Researcher: The target is a bacterial dehydrogenase: MAEGRLEGKVVLLTGIGGGMGRVTARLFAAEGAVVVGCDLDAASAAETARMVEAEGNAIDWTAPVDLGSRPAIEHWIGDAVQRHGRIDVLYNNASLPRFAPFGQMSDEDYRFTLRNELDLVWLASQVAWAHLAATGGAIVNIGSGAGIQGVRSLPQAAHAAAKGAVIALTRQLAAEGVAVGVRINCVSPGVMATPPVLAMLEELGDRAPVTPVIERTIDGRPGDPLAVAYAGLYLASDEAKWVTGVNLNVDGGASSMM

The starting nanobody, numbered sequentially like the target, is: EVQLVESGGGLVQPGGSLRLSCAASGFPIGNLPVIGWVRRAPGKGEELVAYILISSGKTWYADSVKGRFTISADISKNTAYLQMNSLRVEDTAVYYCARLFLRKNKVKILGYWGQGTLVTVSS

Predicted structure:
Amino acid sequence: MAEGRLEGKVVLLTGIGGGMGRVTARLFAAEGAVVVGCDLDAASAAETARMVEAEGNAIDWTAPVDLGSRPAIEHWIGDAVQRHGRIDVLYNNASLPRFAPFGQMSDEDYRFTLRNELDLVWLASQVAWAHLAATGGAIVNIGSGAGIQGVRSLPQAAHAAAKGAVIALTRQLAAEGVAVGVRINCVSPGVMATPPVLAMLEELGDRAPVTPVIERTIDGRPGDPLAVAYAGLYLASDEAKWVTGVNLNVDGGASSMM
Amino acid sequence: EVQLVESGGGLVQPGGSLRLSCAASGFPIGNLPVIGWVRRAPGKGEELVAYILISSGKTWYADSVKGRFTISADISKNTAYLQMNSLRVEDTAVYYCARLFLRKNKVKILGYWGQGTLVTVSS
Repeated sequence: MAEGRLEGKVVLLTGIGGGMGRVTARLFAAEGAVVVGCDLDAASAAETARMVEAEGNAIDWTAPVDLGSRPAIEHWIGDAVQRHGRIDVLYNNASLPRFAPFGQMSDEDYRFTLRNELDLVWLASQVAWAHLAATGGAIVNIGSGAGIQGVRSLPQAAHAAAKGAVIALTRQLAAEGVAVGVRINCVSPGVMATPPVLAMLEELGDRAPVTPVIERTIDGRPGDPLAVAYAGLYLASDEAKWVTGVNLNVDGGASSMM
Repeated sequence: EVQLVESGGGLVQPGGSLRLSCAASGFPIGNLPVIGWVRRAPGKGEELVAYILISSGKTWYADSVKGRFTISADISKNTAYLQMNSLRVEDTAVYYCARLFLRKNKVKILGYWGQGTLVTVSS
């Protein structure tokens, strides 16, 4: 394969230290992107960098970066622009929710969830906006099935509110992006086979809160995080130059089928 | 302001040693995936001399310098070094700290950080 699908593009990728972000960083580097990653946890980010290096590629990264802090985002993005001269893609993957039944959720945990699932998308997108406009670039946001459909077994109201807002923000930013040549899209994962989800299923089996959602998927299993990364790859690439404002579900049909 | 500045060049006799420095300001070199040196001799194109992968410490050297040159990085001093021993006349060149990109086990030269430092090896 002589040329990758993101060859030469400078991609800001948030949350590289684990889960879907790690898989995405590895895929994007393999597809020729100049990946500029960040995470709150330095040890996890360094591990991702080592995995990418073992695959014959390299990523640029910074940790810790608190994406709920505008000065931290300004420093991270500003530094990336100084080193690379451009930004072609912003990939808003970082996410850190807190969960509780709605009637018992504290204001602190609600605000924490909004800060770490919504505010960071707003802040990073706003700071990157002029740079993306200069290149005719793209934003890819990671939403959630929680932003589309309520799930009786999952007390996730703050997460649902934040991710629903990300999906809505995607559409509005896409409309505003027309005048400056920037595309904005969202990928909404279902339940993914991440270490926390796999540990939950091992412990609780059929009693796991996610099990009713998983049972509605194509194969009755949690999804491979690589499936989300491939959707993000498409939306970030020039192959998607006529795609803006969409919310692409990558959930094995969970939100579309009974 | 982000800068990397080369220093340590000079005139030296064959068999001698020099230590080149690439000092960064405005950002930590620990945030780069790879850092290295390129040289340009009169009438010759650019040659990738050596690089170091910051995360692993893994190094690479061109065949023309292997065994004689050593690349290192000191994160605490925000500086990369090229120790050049057993210098030869053919090592005469301007040496640049280079912008590098690693893909599929190959390194591409994206550009140069600074103006370079001249190394002259002559009797």

Modeller: All structures and effects on binding here are computed, not measured.

Researcher: Imagine a binder that differs from the start only by p.Phe101Tyr. How does its affinity compare?

Modeller: Predicted affinity is roughly unchanged. Phe101, in the binder's CDR3, rests against target Ala33 and Val34. Tyrosine keeps the contact with Val34, a strand residue, but loses Ala33, and its hydroxyl finds no hydrogen-bond partner on the target. The shared aromatic ring probably does the useful work against this small hydrophobic patch. The starting design remains the parent.

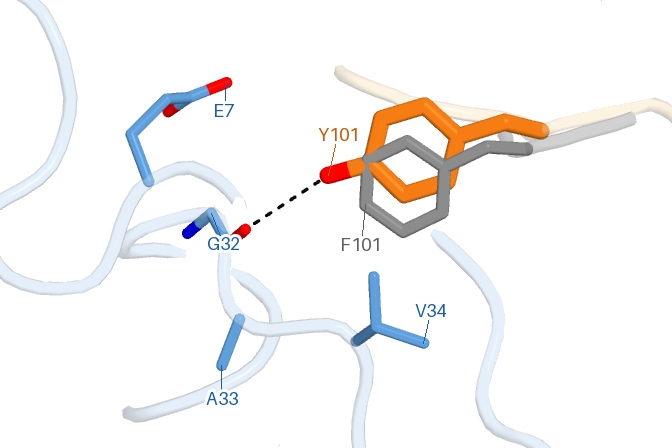
The p.Phe101Tyr site, with the old side chain in gray, the new one in orange, and target Glu7, Gly32, Ala33 and Val34 in blue. Throughout, dashed lines are the polar contacts of just the one model drawn; the text counts only contacts that most of the models share.

Researcher: Up, down or flat: how does p.Ser55Gln affect binding?

Modeller: Up, in the prediction. Ser55 in CDR2 hydrogen-bonds to Glu53 on a target helix. The longer glutamine lies against both Ala49 and Glu53 of that helix, while its backbone bonds to Glu53. Elsewhere, binder Asn31 gains a backbone-to-backbone hydrogen bond with target Trp61, and the backbone of binder Ser56 gains one to Glu53. The extra reach may help seat both CDR1 and CDR2. This mutant becomes the parent.

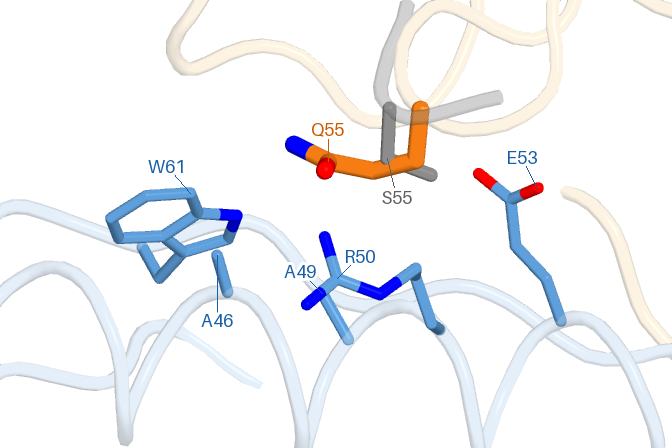
The p.Ser55Gln site with target Ala46, Ala49, Arg50, Glu53 and Trp61.

Researcher: If the binder carries p.Asn31Tyr, does binding get stronger?

Modeller: No, it is expected to weaken. Asn31 in CDR1 sits against target Trp61, and their backbones share a hydrogen bond. The tyrosine mutant cannot be placed reliably, so its contacts are unknown. A bulky ring may be hard to accommodate where the two main chains approach so closely. Asn31 stays.

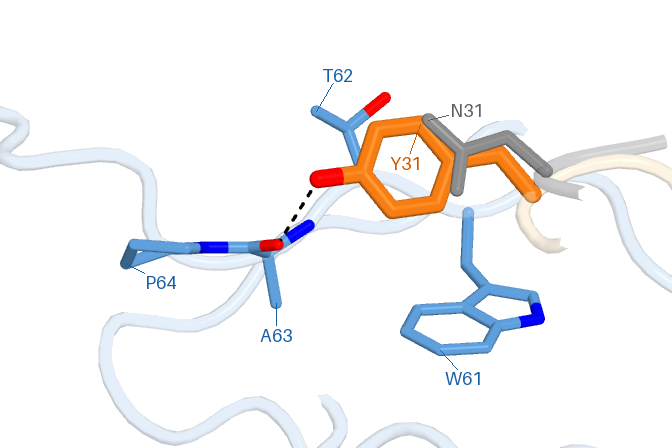
The p.Asn31Tyr site with target Trp61, Thr62, Ala63 and Pro64.

Researcher: Would you rate p.Leu102Ile as positive, negative or null for affinity?

Modeller: Negative, according to the prediction. Leu102 in CDR3 lies along the target loop of Gly56, Asn57 and Ala58, and its backbone pairs with that of Ala58. No dependable bound structure emerges for isoleucine. The two are the same size and similarly hydrophobic, so shape is the likely issue: isoleucine branches right beside the backbone and could disturb that pairing. The mutation is dropped.

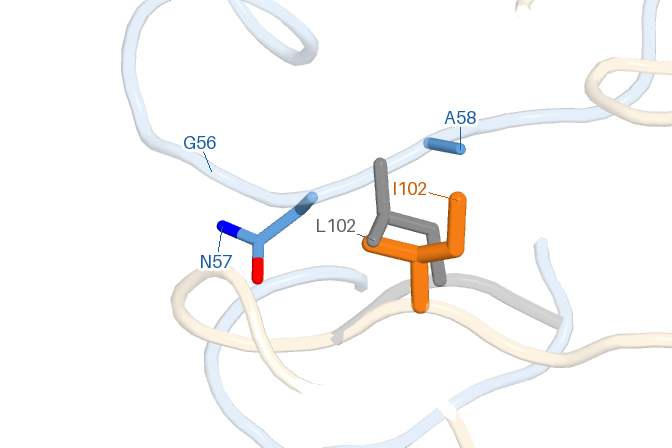
The p.Leu102Ile site with target Gly56, Asn57 and Ala58.

Researcher: Suppose the only difference from the parent is p.Ser56Arg. How does affinity compare?

Modeller: Computed affinity is far lower. In the parent, CDR2's Ser56 hydrogen-bonds to target Glu53 through both its backbone and its hydroxyl. Arginine might look like a natural partner for a glutamate, but how this mutant would sit is unresolved. I infer that the close fit of a small hydroxyl matters more here than an opposite charge on a long side chain. Ser56 is kept.

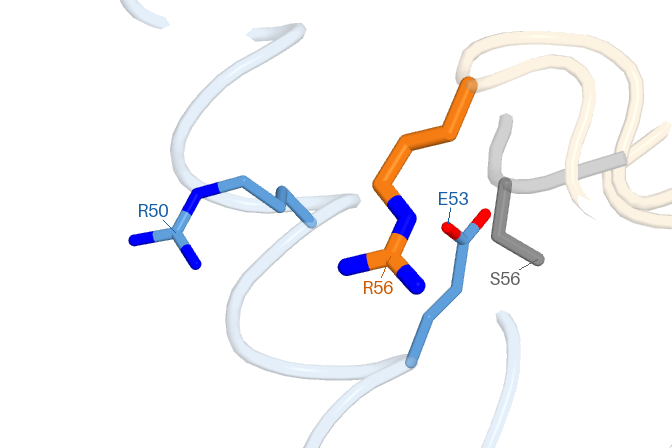
The p.Ser56Arg site with target Arg50 and Glu53.

Researcher: Does binding go up, down or stay flat with p.Leu102Arg?

Modeller: Up, by a large predicted margin. Like leucine, arginine touches target Gly56 and keeps the main-chain bond with Ala58. It gives up leucine's packing against Asn57 and Ala58, but adds hydrogen bonds to the target backbone at Glu53 and Asn57. Its long stem ends in a guanidinium group, a good donor to carbonyl oxygens, which plausibly explains the gain. Arg102 joins Gln55 in the parent.

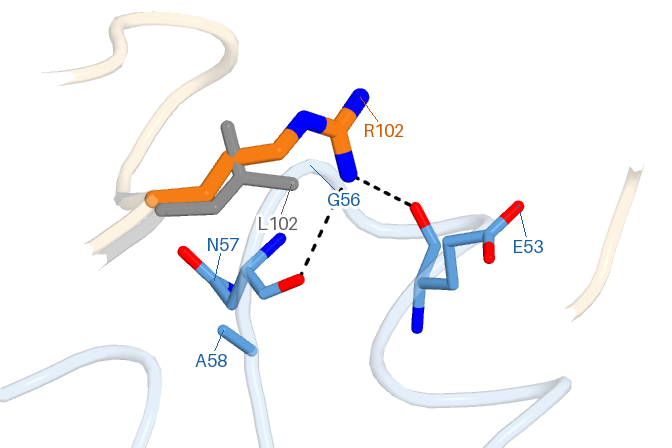
The p.Leu102Arg site with target Glu53, Gly56, Asn57 and Ala58.

Researcher: Would p.Arg99Ser strengthen binding?

Modeller: No, modelled binding weakens sharply. Arg99 in CDR3 hydrogen-bonds to the backbone of target Arg83, and both bonds to and leans on His84 in the same helix. Serine makes no lasting contact with the target. Binder Phe101 picks up His84 but loses Ala33, binder Asn31 loses a bond to the Trp61 backbone, and framework Trp113 comes away from Arg83. The arginine therefore seems to brace the interface well beyond its own contacts, and it stays.

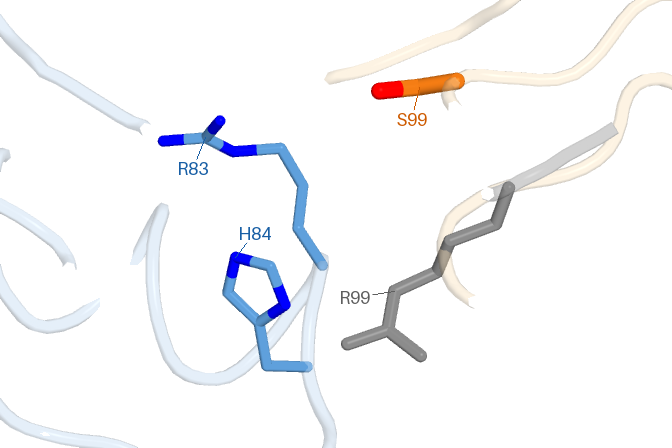
The p.Arg99Ser site with target Arg83 and His84.

Researcher: Is p.Arg103His positive, negative or null for affinity?

Modeller: Positive, as predicted here. Arg103 in CDR3 forms a salt bridge with target Glu7, bonds to the backbone of Ala30 and touches Gly32. Histidine loses the salt bridge, but nestles against target Glu3, Ala30 and Gly32 and hydrogen-bonds to the backbones of the latter two. A compact polar ring apparently fits well enough to outweigh the charge pair, which is often worth little on a solvent-exposed surface. His103 is carried forward.

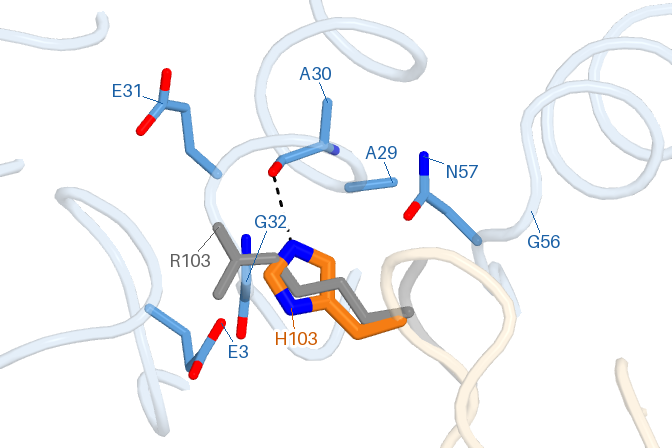
The p.Arg103His site with target Glu3, Ala29, Ala30, Glu31 and Gly32.

Researcher: Picture this parent with just p.Asn105Ile added. Where does its affinity stand?

Modeller: It is predicted to be lower. Asn105 in CDR3 makes a main-chain hydrogen bond with target Gly56, and isoleucine makes the same one, so the contacts do not explain the loss. Branching next to the backbone might strain the binder's loop, but that is conjecture. The parent keeps Asn105.

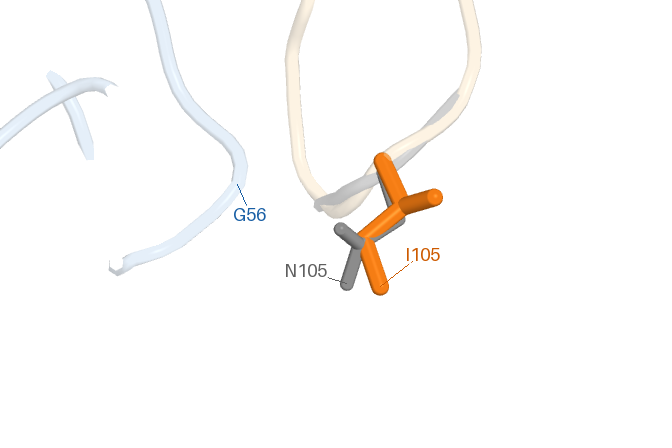
The p.Asn105Ile site with target Gly56.

Researcher: Up, down or flat for p.Ser56Asp?

Modeller: Down, and steeply, in the computed result. Serine's backbone and hydroxyl both engage target Glu53, whereas the aspartate mutant yields no trustworthy arrangement to inspect. A carboxylate cannot replace the hydroxyl as a donor and would probably repel the glutamate. Since arginine also fares badly, this binder position appears to want something small and neutral. Serine remains.

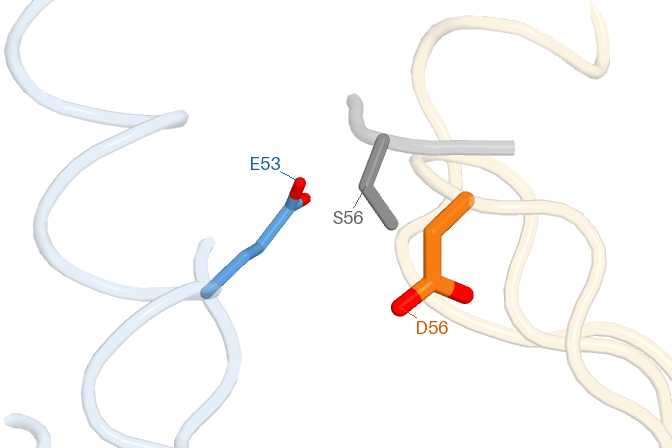
The p.Ser56Asp site with target Glu53.

Researcher: With p.Arg102Tyr, does the binder hold on more tightly?

Modeller: No, its predicted hold is much weaker. Tyrosine covers target Gly56, Asn57 and Ala58 and keeps the backbone pairing with Ala58, much as leucine does, but lacks arginine's bond to the Glu53 backbone. Binder Ile54 also loses its backbone bond to Glu53, while His103 loses target Glu3 and gains a bond to the backbone of Ala29. Covering the loop seems a poor substitute for a polar link to the helix. Arg102 stays.

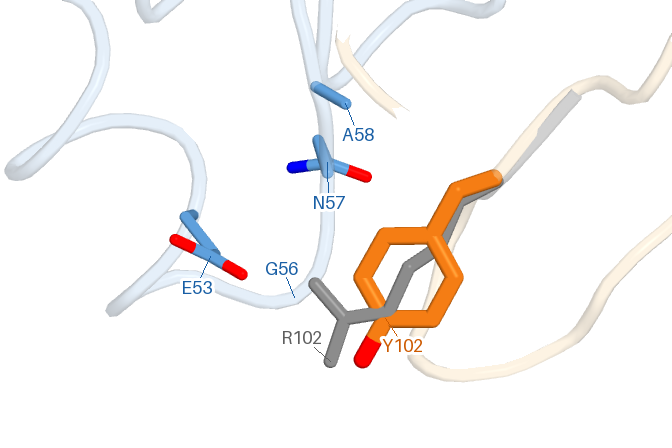
The p.Arg102Tyr site with target Glu53, Gly56, Asn57 and Ala58.

Researcher: How do you rate p.Arg102Gln: positive, negative or null?

Modeller: Strongly negative for modelled affinity. Glutamine touches target Gly56 and Asn57, bonds to the Asn57 backbone and preserves the pairing with Ala58. However, the bond to the Glu53 backbone is gone, and binder Phe101 loses contact with target Gly32. Polarity alone seems insufficient: arginine's reach to Glu53, perhaps helped by its charge, is the likeliest distinction. The parent is unchanged.

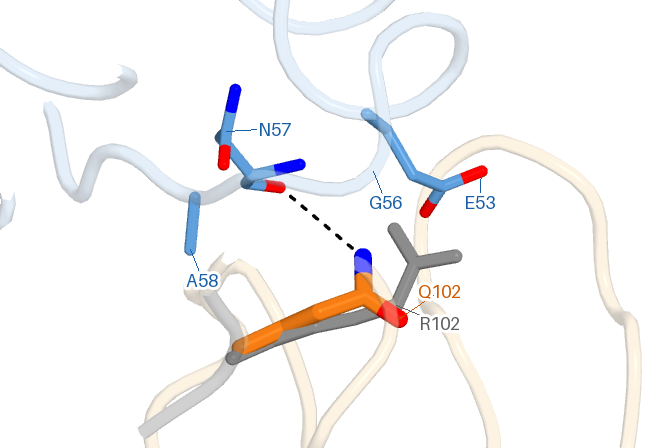
The p.Arg102Gln site with target Glu53, Gly56, Asn57 and Ala58.

Researcher: Imagine a mutant differing only by p.Leu53Tyr. How does it compare with the parent?

Modeller: Its expected affinity is far lower. The binder's Leu53, in CDR2, rests against the target's Glu53, the glutamate that neighbouring CDR2 residues hold by hydrogen bonds. The tyrosine complex is too uncertain to read contacts from. A larger, rigid ring may crowd that arrangement. Leu53 is retained.

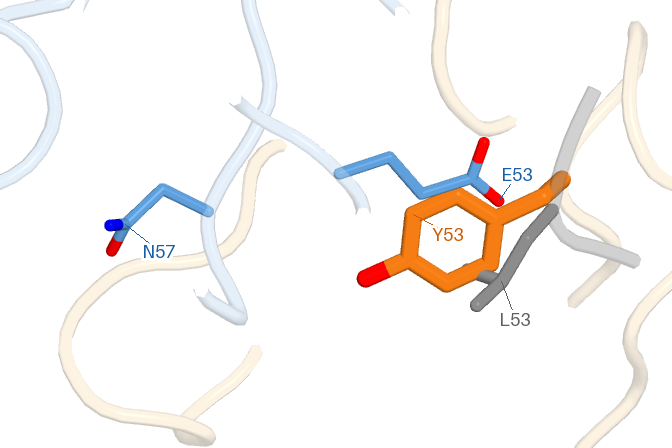
The binder's p.Leu53Tyr site with target Glu53.

Researcher: And p.Asn105Phe: up, down or flat?

Modeller: Flat, by prediction. Phenylalanine keeps asparagine's main-chain bond with target Gly56 and adds packing against Glu55 and Gly56, with no evident benefit. Bulk and hydrophobicity are thus tolerated here, which fits the idea that isoleucine's trouble is its shape. Asn105 stays in the parent.

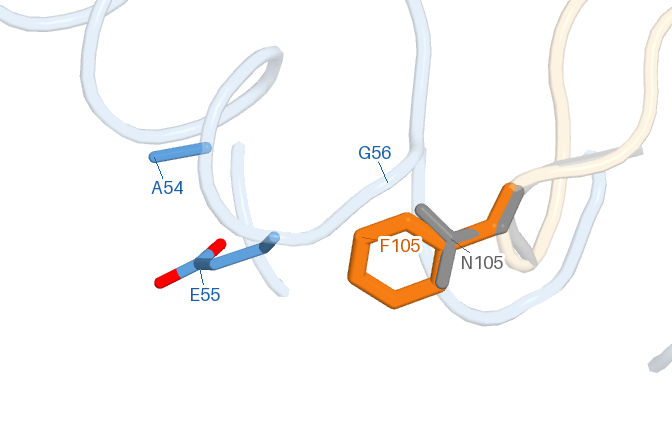
The p.Asn105Phe site with target Ala54, Glu55 and Gly56.

Researcher: If the binder carries p.Leu53Asp, is binding stronger?

Modeller: No, it is computed to be much weaker. Leucine offers target Glu53 a nonpolar surface to lie against, and no reliable placement is found with aspartate. The mutation probably removes that surface while putting like charges close together. Taken with tyrosine, this suggests a preference for a medium-sized aliphatic side chain. Leucine stays.

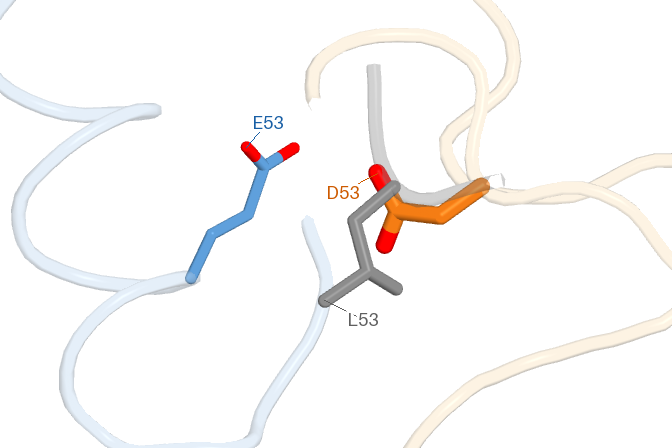
The binder's p.Leu53Asp site with target Glu53.

Researcher: Which design is best overall?

Modeller: The one carrying p.Ser55Gln/p.Leu102Arg/p.Arg103His. It is predicted to bind far better than the start, and its interface is modelled with confidence.

Its sequence is: EVQLVESGGGLVQPGGSLRLSCAASGFPIGNLPVIGWVRRAPGKGEELVAYILIQSGKTWYADSVKGRFTISADISKNTAYLQMNSLRVEDTAVYYCARLFRHKNKVKILGYWGQGTLVTVSS

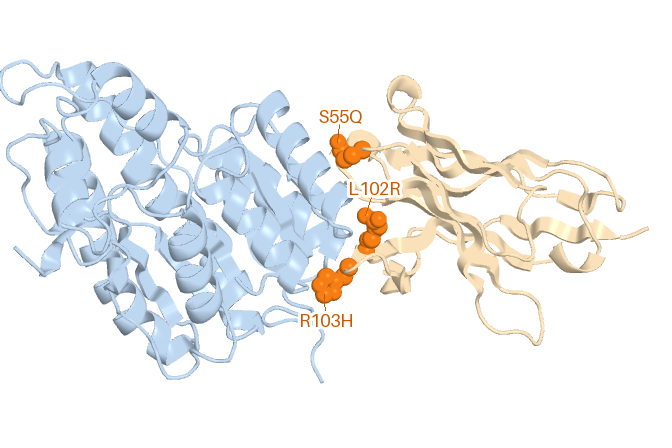
The whole final complex, with the target in pale blue, the binder in pale orange, and the side chains of p.Ser55Gln/p.Leu102Arg/p.Arg103His as orange spheres.

Researcher: What does this target want from a binder?

Modeller: The predictions favor CDR3 side chains that hydrogen-bond to the target's backbone: long arginines at 99 and 102, reaching target Arg83 and Glu53, and a compact histidine at 103 against target Ala30 and Gly32. Either phenylalanine or tyrosine serves at binder position 101, beside target Val34. In CDR2, they favor surrounding target Glu53 with an aliphatic Leu53, a longer polar Gln55 and a small donor in Ser56. Binder Asn31 and Asn105 add main-chain bonds to target Trp61 and Gly56.

They argue against aspartate or tyrosine at binder position 53, either charge at 56, a bulky ring at 31, and isoleucine at 102 or 105. Shortening Arg99 to serine, or trading Arg102 for tyrosine or glutamine, is expected to cost a great deal of affinity.